Researcher: One valine stands out on the target, a Tail E family protein from Zymomonas mobilis, because aromatic rings of the starting minibinder crowd around it.

The target sequence is MENENTIAPDQSQNATVNAVTPAADVVASPVIDASANNTIKLGYALMRGEQEIKNIELRKPVTGDLRGLSVTQLLNTDVDQMCKFLPRITTPALMPSEIEKLPVGDFLSLAMKSLGFFTESQSQTA

The starting binder is SEEMIEELLEAGVSPEDTRQFKLWANYFYYMARKKRSGELKELADELVELMFKLMLDGSFKGFDGGKPEVADTEEGKEFMKLLERFEKLVNQ

Predicted structure:
Amino acid sequence: MENENTIAPDQSQNATVNAVTPAADVVASPVIDASANNTIKLGYALMRGEQEIKNIELRKPVTGDLRGLSVTQLLNTDVDQMCKFLPRITTPALMPSEIEKLPVGDFLSLAMKSLGFFTESQSQTA
Amino acid sequence: SEEMIEELLEAGVSPEDTRQFKLWANYFYYMARKKRSGELKELADELVELMFKLMLDGSFKGFDGGKPEVADTEEGKEFMKLLERFEKLVNQ
């Protein structure tokens, strides 16, 4: 059995939305996910010179974003892999040096959100 | 440790929450190794132990918007103190 665990889970982009529920058509999950699930508000603003960055948007990764990375290690919470992954899917694109200086809670929020693209029931694949 | 993960699952903590605990523990130890700091290693040990106890009793809910959600108890206050100390050392 190979570690195709990359996307084997029936992930979805919409939180909980929705695609997994038995009544998938009824309460259309997209509403729940659209604006809040893909943006993380930093607890402490990241500074680039005088510019403050308070919100980081994450996008659903595509296969190219995973090049040179191990999805198995990402799913096993490998921090070094996560520091290489987040710059590829964040807007503004975070630099590795910035990720290393993030407050713990901000890093963890970003990491957990990014893993949600692989493990959520939104039925999305990278 | 895997023993902690098993205890969390036995206590009814969801698999998603146990995965989060593992990520948090890995992060604390990663930073301690990256900074080559014995003090950070000791803080990581304490943070992981305290997170484990707080999750077992439902007093720790994780991080919301970058801030920990922890009960206002003596143990929760201690966790906040240790976390603040950890962050200060990482950012020196």
């Amino acid at each position: 059995m190979e570690n195709e665990n990359t996307i084997a889970p029936d992930q979805s982009q919409n939180a909980t939305v929705n695609a997994v529920t038995p009544a998938a058509d009824v309460v259309a999950s997209p509403v729940i996910d659209a604006s809040a699930n893909n943006t993380i508000k930093l607890g402490y603003a990241l500074m680039r010179g005088e510019q403050e960055i308070k919100n980081i948007e994450l996008r659903k990764p595509v296969t190219g974003d995973l090049r040179g990375l191990s999805v198995t290690q990402l799913l096993n919470t490998d921090v070094d892999q996560m520091c290489k992954f987040l710059p590829r899917i964040t807007t503004p694109a975070l630099m590795p040096s910035e990720i290393e200086k993030l407050p713990v809670g901000d890093f963890l929020s970003l990491a957990m959100k990014s893993l949600g693209f692989f493990t959520e029931s939104q039925s999305q694949t990278a | 440790s895997e023993e902690m993960i098993e205890e969390l699952l036995e206590a009814g903590v969801s698999p998603e929450d146990t995965r989060q605990f593992k990520l948090w523990a890995n992060y604390f130890y990663y930073m301690a190794r990256k900074k080559r700091s014995g003090e950070l290693k000791e803080l990581a040990d304490e943070l992981v132990e305290l997170m484990f106890k707080l999750m077992l009793d439902g007093s720790f809910k994780g991080f919301d918007g970058g801030k920990p959600e922890v009960a206002d108890t003596e143990e929760g206050k201690e966790f906040m103190k240790l976390l603040e100390r950890f962050e200060k050392l990482v950012n020196q």

Modeller: That is target Val104, which forms a hydrophobic patch with Phe107, Leu108 and Met112. Every structure and outcome here is computed, not measured. Mutated residues are the binder's, and the residues they touch are the target's.

Researcher: Binder Glu87, in helix 4, touches Pro103 and hydrogen-bonds to the Val104 backbone. Does glutamate 87 to aspartate gain or lose predicted affinity?

Modeller: It loses affinity, and no reliable pose emerges. The shorter side chain may not reach that backbone.

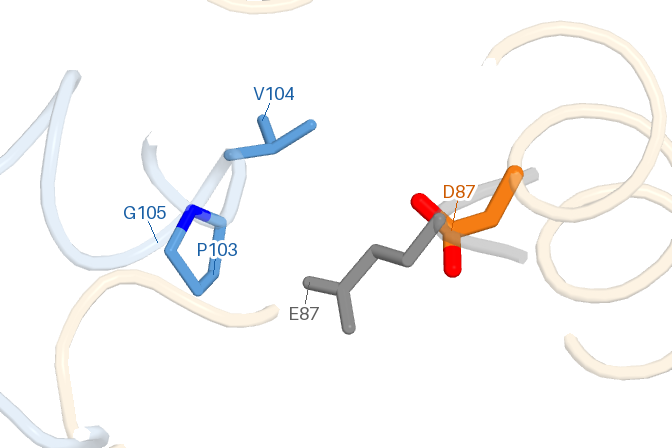
Glutamate 87 to aspartate near Pro103 and Val104, with the old side chain gray, the new one orange and target residues blue. In every panel, a dashed line is a polar contact in that particular model; the text counts only contacts that most of the models share.

Researcher: Phe63, in strand 1, rests on Gly105 and Leu108. Would phenylalanine 63 to tyrosine loosen the modelled grip?

Modeller: No, it stays about the same. Tyrosine's similar ring keeps both contacts, and the mutation is set aside.

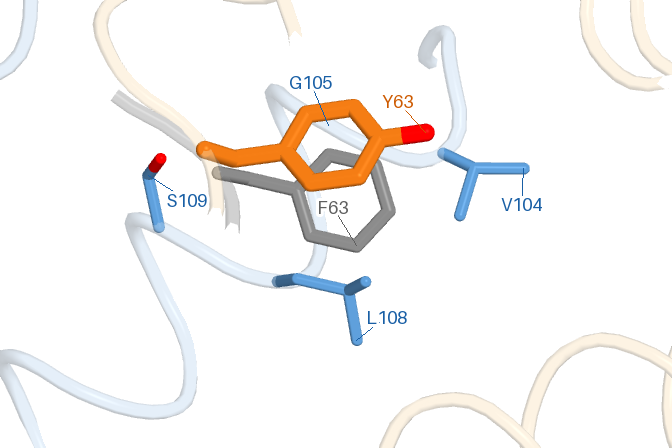
Phenylalanine 63 to tyrosine beside Gly105 and Leu108.

Researcher: Tyr30, in helix 2, lies against Val79 and Asp80. Before I order tyrosine 30 to methionine, is it expected to hurt binding?

Modeller: Yes, predicted binding suffers, and the pose is uncertain. A flexible chain may replace the broad ring poorly.

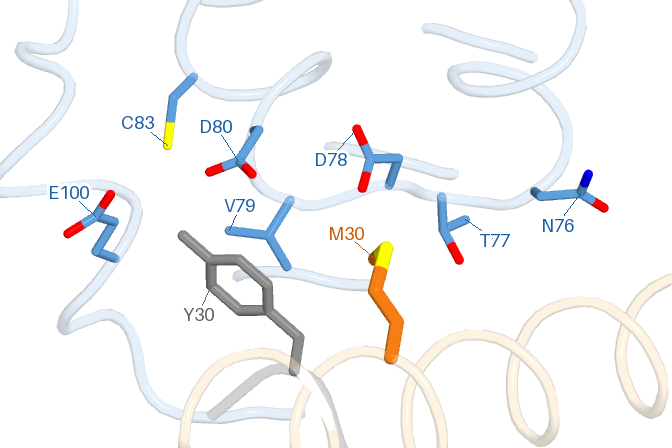
Tyrosine 30 to methionine near Val79 and Asp80.

Researcher: Phe28, in helix 2, touches Val104. How does phenylalanine 28 to leucine change predicted affinity?

Modeller: It gains a great deal and becomes the best design so far. Leucine still touches Val104, while binder Leu23 now reaches Phe107, binder Tyr30 reaches Cys83, and binder Tyr27 hydrogen-bonds to the Ile99 backbone. The smaller side chain probably lets the helix settle closer.

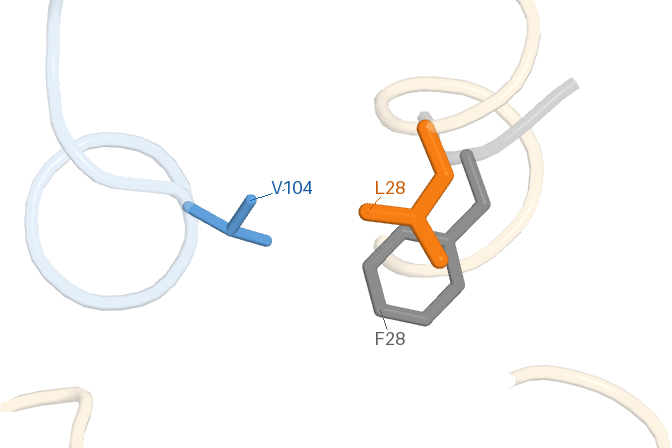
Phenylalanine 28 to leucine beside Val104.

Researcher: Lys22 grazes Asn76 and Thr77, Lys34 grazes Glu100, and loop residue Gly66 grazes Gly105. Would lysine 22 to glutamine, lysine 34 to arginine and glycine 66 to glutamate together loosen the modelled grip?

Modeller: Yes, it loosens. Gln22 meets Thr77, Arg34 forms a salt bridge with Glu100, and Glu66 brushes Gly43 and Gly105, but binder Leu23 loses Phe107. No single mutation can be blamed.

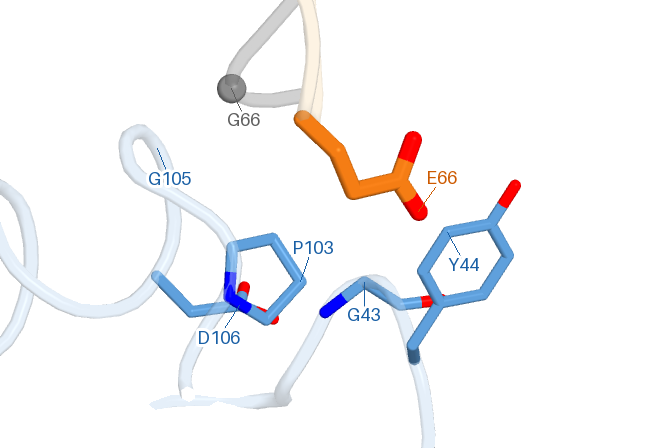
Glycine 66 to glutamate near Gly43 and Gly105, with the old binder laid onto the new pose.

Researcher: In helix 2, Arg19 brushes Leu75, Thr77 and Leu115, Leu23 sits on the hydrophobic patch, and Arg33 pairs with Asp80. Are arginine 19 to tyrosine, leucine 23 to phenylalanine and arginine 33 to histidine expected to hurt binding?

Modeller: No, the set is essentially neutral in prediction and isn't kept. Tyr19 hydrogen-bonds to the Leu75 backbone and Phe23 adds Val79 and Met82, but His33 loses the salt bridge. Gains and losses may cancel.

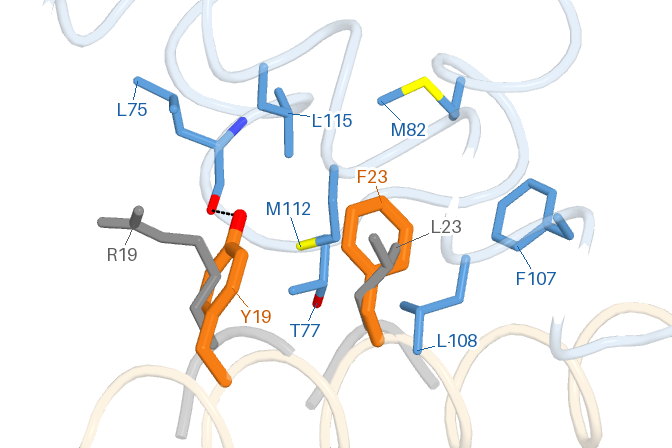
Leucine 23 to phenylalanine and arginine 19 to tyrosine among Leu75, Met82, Phe107 and Met112.

Researcher: Phe86, in helix 4, now has no lasting target contact. Does phenylalanine 86 to methionine gain or lose predicted affinity?

Modeller: It loses affinity. Methionine makes no steady contact either, so contacts don't explain it. The ring may support the binder's own fold.

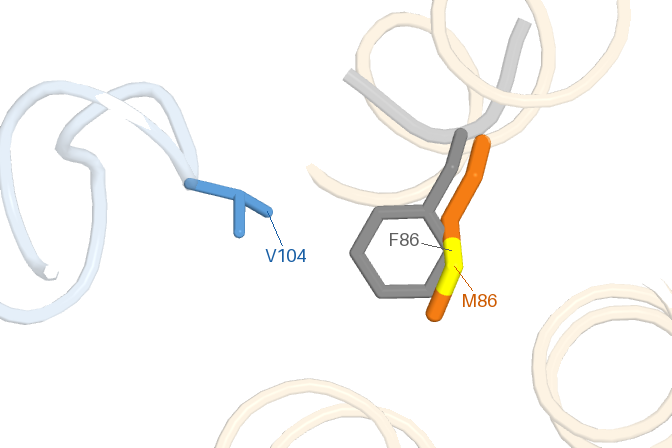
Phenylalanine 86 to methionine, shown with Val104.

Researcher: Glu87 still touches Pro103 and bonds to the Val104 backbone. Would glutamate 87 to methionine loosen the modelled grip?

Modeller: Yes, it loosens. Methionine keeps Pro103 but loses the hydrogen bond, a plausible cost.

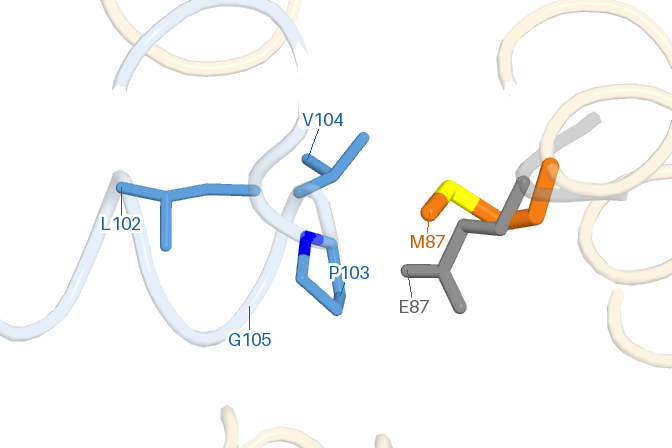
Glutamate 87 to methionine near Pro103 and Val104.

Researcher: Lys34, in helix 2, only skims Glu100. Before I order lysine 34 to glutamate, is it expected to hurt binding?

Modeller: Yes, predicted binding suffers. The new negative charge sits near Asp80 and Glu100, which probably repel it.

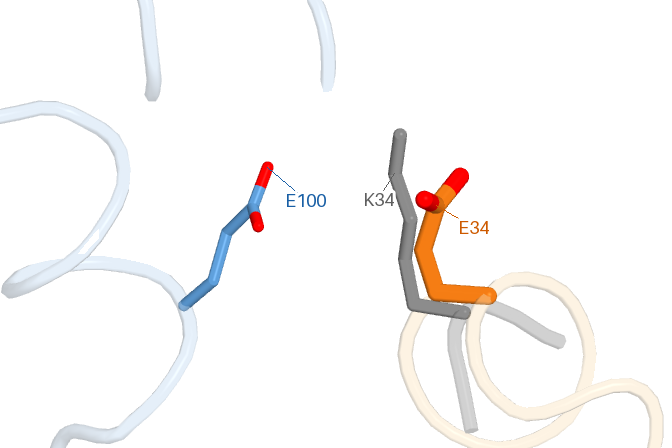
Lysine 34 to glutamate near Glu100.

Researcher: Loop residue Gly65 lightly touches Gly105 and Ser109. What does glycine 65 to serine do to predicted affinity?

Modeller: It loses affinity, despite a backbone hydrogen bond to Gly43. The loop may need glycine's freedom to bend.

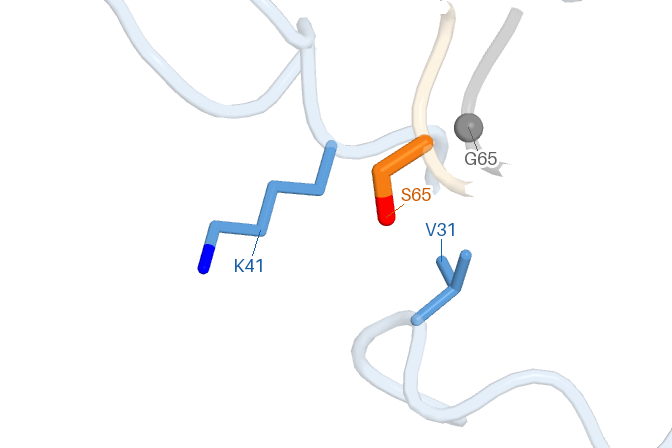
Glycine 65 to serine, shown with Val31 and Lys41 and the old binder laid onto the new pose.

Researcher: With binder Leu28 in place, Phe63 rests only on Leu108. Would phenylalanine 63 to tyrosine loosen the modelled grip now?

Modeller: No, it tightens greatly, making this the best design so far. Tyr63 covers Gly105 and Leu108, and binder Gly65 gains a backbone hydrogen bond to Gly43. Tyrosine may restore contacts that faded when Leu28 arrived, which would explain its earlier neutrality.

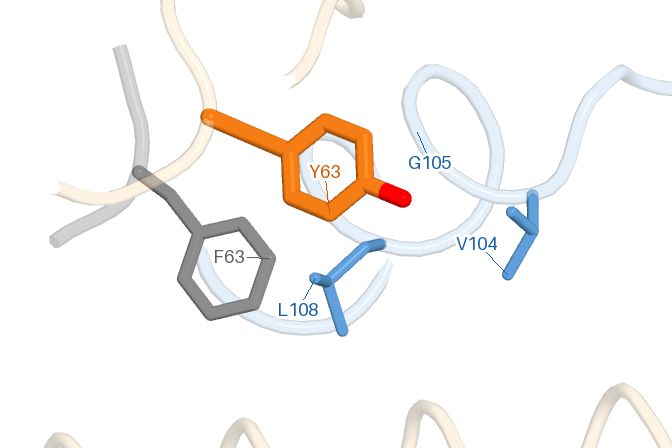
Phenylalanine 63 to tyrosine beside Val104, Gly105 and Leu108.

Researcher: Lys22, in helix 2, leans on Thr77. Is lysine 22 to asparagine expected to hurt binding?

Modeller: No, it's essentially neutral in prediction, and lysine stays. Asparagine hydrogen-bonds to Thr77, perhaps offset by binder Gly65 losing its bond to Gly43.

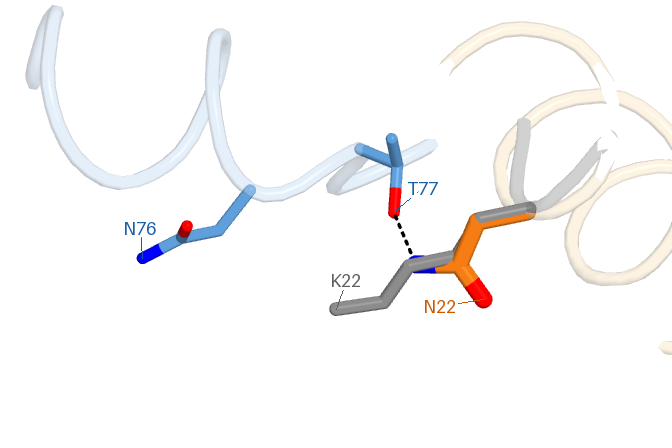
Lysine 22 to asparagine beside Asn76 and Thr77.

Researcher: Gln20, in helix 2, contacts Leu108 and Met112. Does glutamine 20 to isoleucine gain or lose predicted affinity?

Modeller: It loses affinity. Isoleucine keeps both contacts, but binder Gly65 loses its bond to Gly43. The branched side chain may shift the binder, even though its chemistry suits the patch.

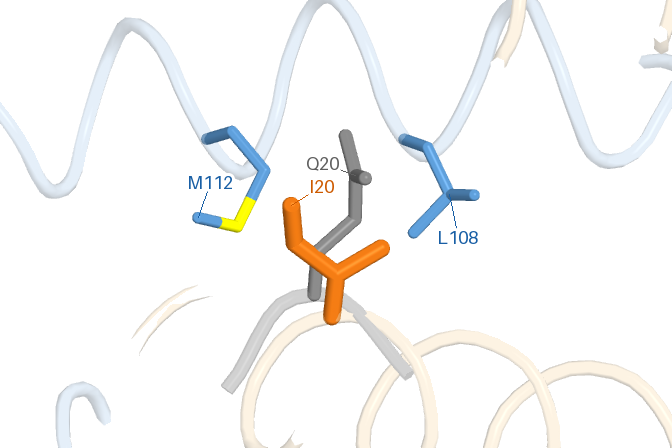
Glutamine 20 to isoleucine against Leu108 and Met112.

Researcher: Gly65 bonds backbone to backbone with Gly43. Would glycine 65 to valine loosen the modelled grip?

Modeller: Yes, severely. Valine keeps the bond and adds Lys41, so lost contacts aren't the explanation. Like serine, it may strain a loop suited to glycine.

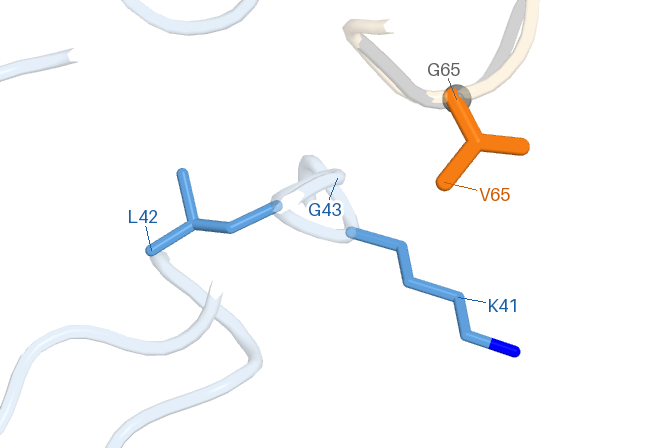
Glycine 65 to valine beside Lys41, Leu42 and Gly43.

Researcher: Pro15, in helix 2, makes no stable target contact. Before I order proline 15 to leucine, is it expected to hurt binding?

Modeller: No, predicted binding is about unchanged, and proline stays. Leucine merely brushes Ala126 at the target's end, probably too peripheral to matter.

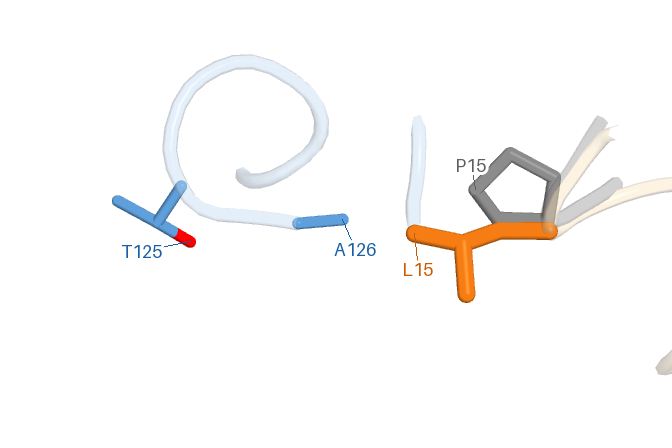
Proline 15 to leucine near Thr125 and Ala126.

Researcher: Arg19 bonds to the Leu75 backbone, Leu23 touches Thr77, Phe107, Leu108 and Met112, and Met31 touches Glu100. How do arginine 19 to methionine, leucine 23 to methionine and methionine 31 to arginine change predicted affinity?

Modeller: The variant gains affinity and becomes the best design so far. Met19 gives up the Leu75 bond and meets Met112, while Met23 trades Met112 for Ala111. Arg31 hydrogen-bonds to the Glu100 and Leu102 backbones. Methionine plausibly suits the hydrophobic surface and arginine the carbonyls, but their contributions can't be separated.

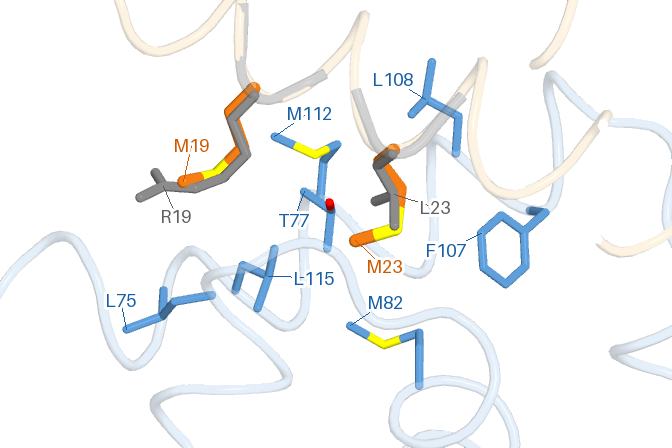
Leucine 23 to methionine and arginine 19 to methionine near Thr77, Phe107, Leu108 and Met112.

Researcher: Glu87 retains its Pro103 contact and Val104 backbone bond. Would glutamate 87 to aspartate loosen this design's modelled grip?

Modeller: No, it stays about the same, and glutamate remains. Aspartate makes no steady target contact. Perhaps the improved interface now tolerates a loss that earlier designs could not.

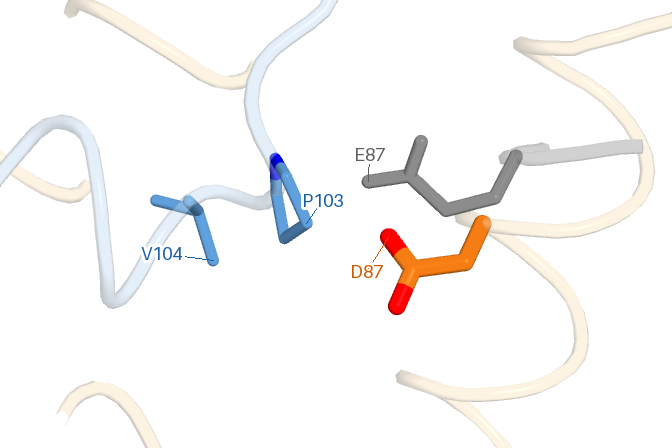
Glutamate 87 to aspartate near Pro103 and Val104.

Researcher: Which design is best overall?

Modeller: The one carrying Met19, Met23, Leu28, Arg31 and Tyr63. Its predicted binding is far better than the start's, and its modelled interface is confident.

Its sequence is SEEMIEELLEAGVSPEDTMQFKMWANYLYYRARKKRSGELKELADELVELMFKLMLDGSFKGYDGGKPEVADTEEGKEFMKLLERFEKLVNQ

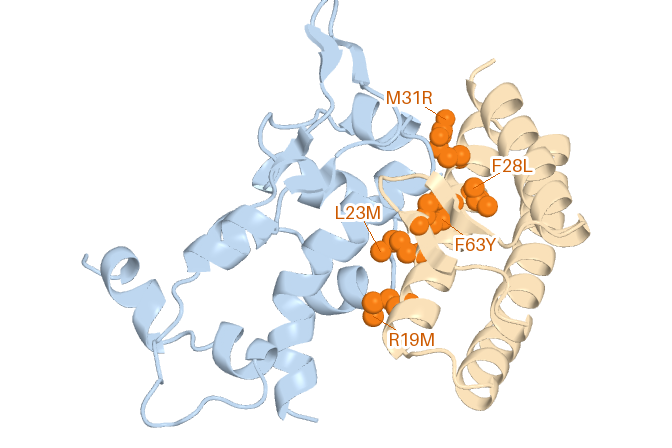
The final complex, with the target pale blue, the binder pale orange and side chains that differ from the start as orange spheres.

Researcher: What does this target want from a binder?

Modeller: The predictions favor hydrophobic side chains from helix 2 over target Val104, Phe107, Leu108 and Met112. Binder Met19, Met23, Trp24 and Tyr27 supply these, with leucine preferred to phenylalanine at 28. Binder Tyr30 covers target Val79, and Tyr63 covers target Gly105 and Leu108.

Around that core, they favor hydrogen bonds from binder Asn26 to target Thr77, from Tyr27 and Arg31 to the backbone around target Glu100, and from Gly65 to target Gly43. Binder Lys34 pairs with target Glu100, and Glu87 reaches the target Val104 backbone, though that seems to matter less in the improved design.

They disfavor a negative charge at binder position 34, serine or valine at 65, isoleucine at 20, and methionine at 30, 86 or 87. Extra contacts alone don't ensure a predicted gain, and a mutation's effect can change with the rest of the design.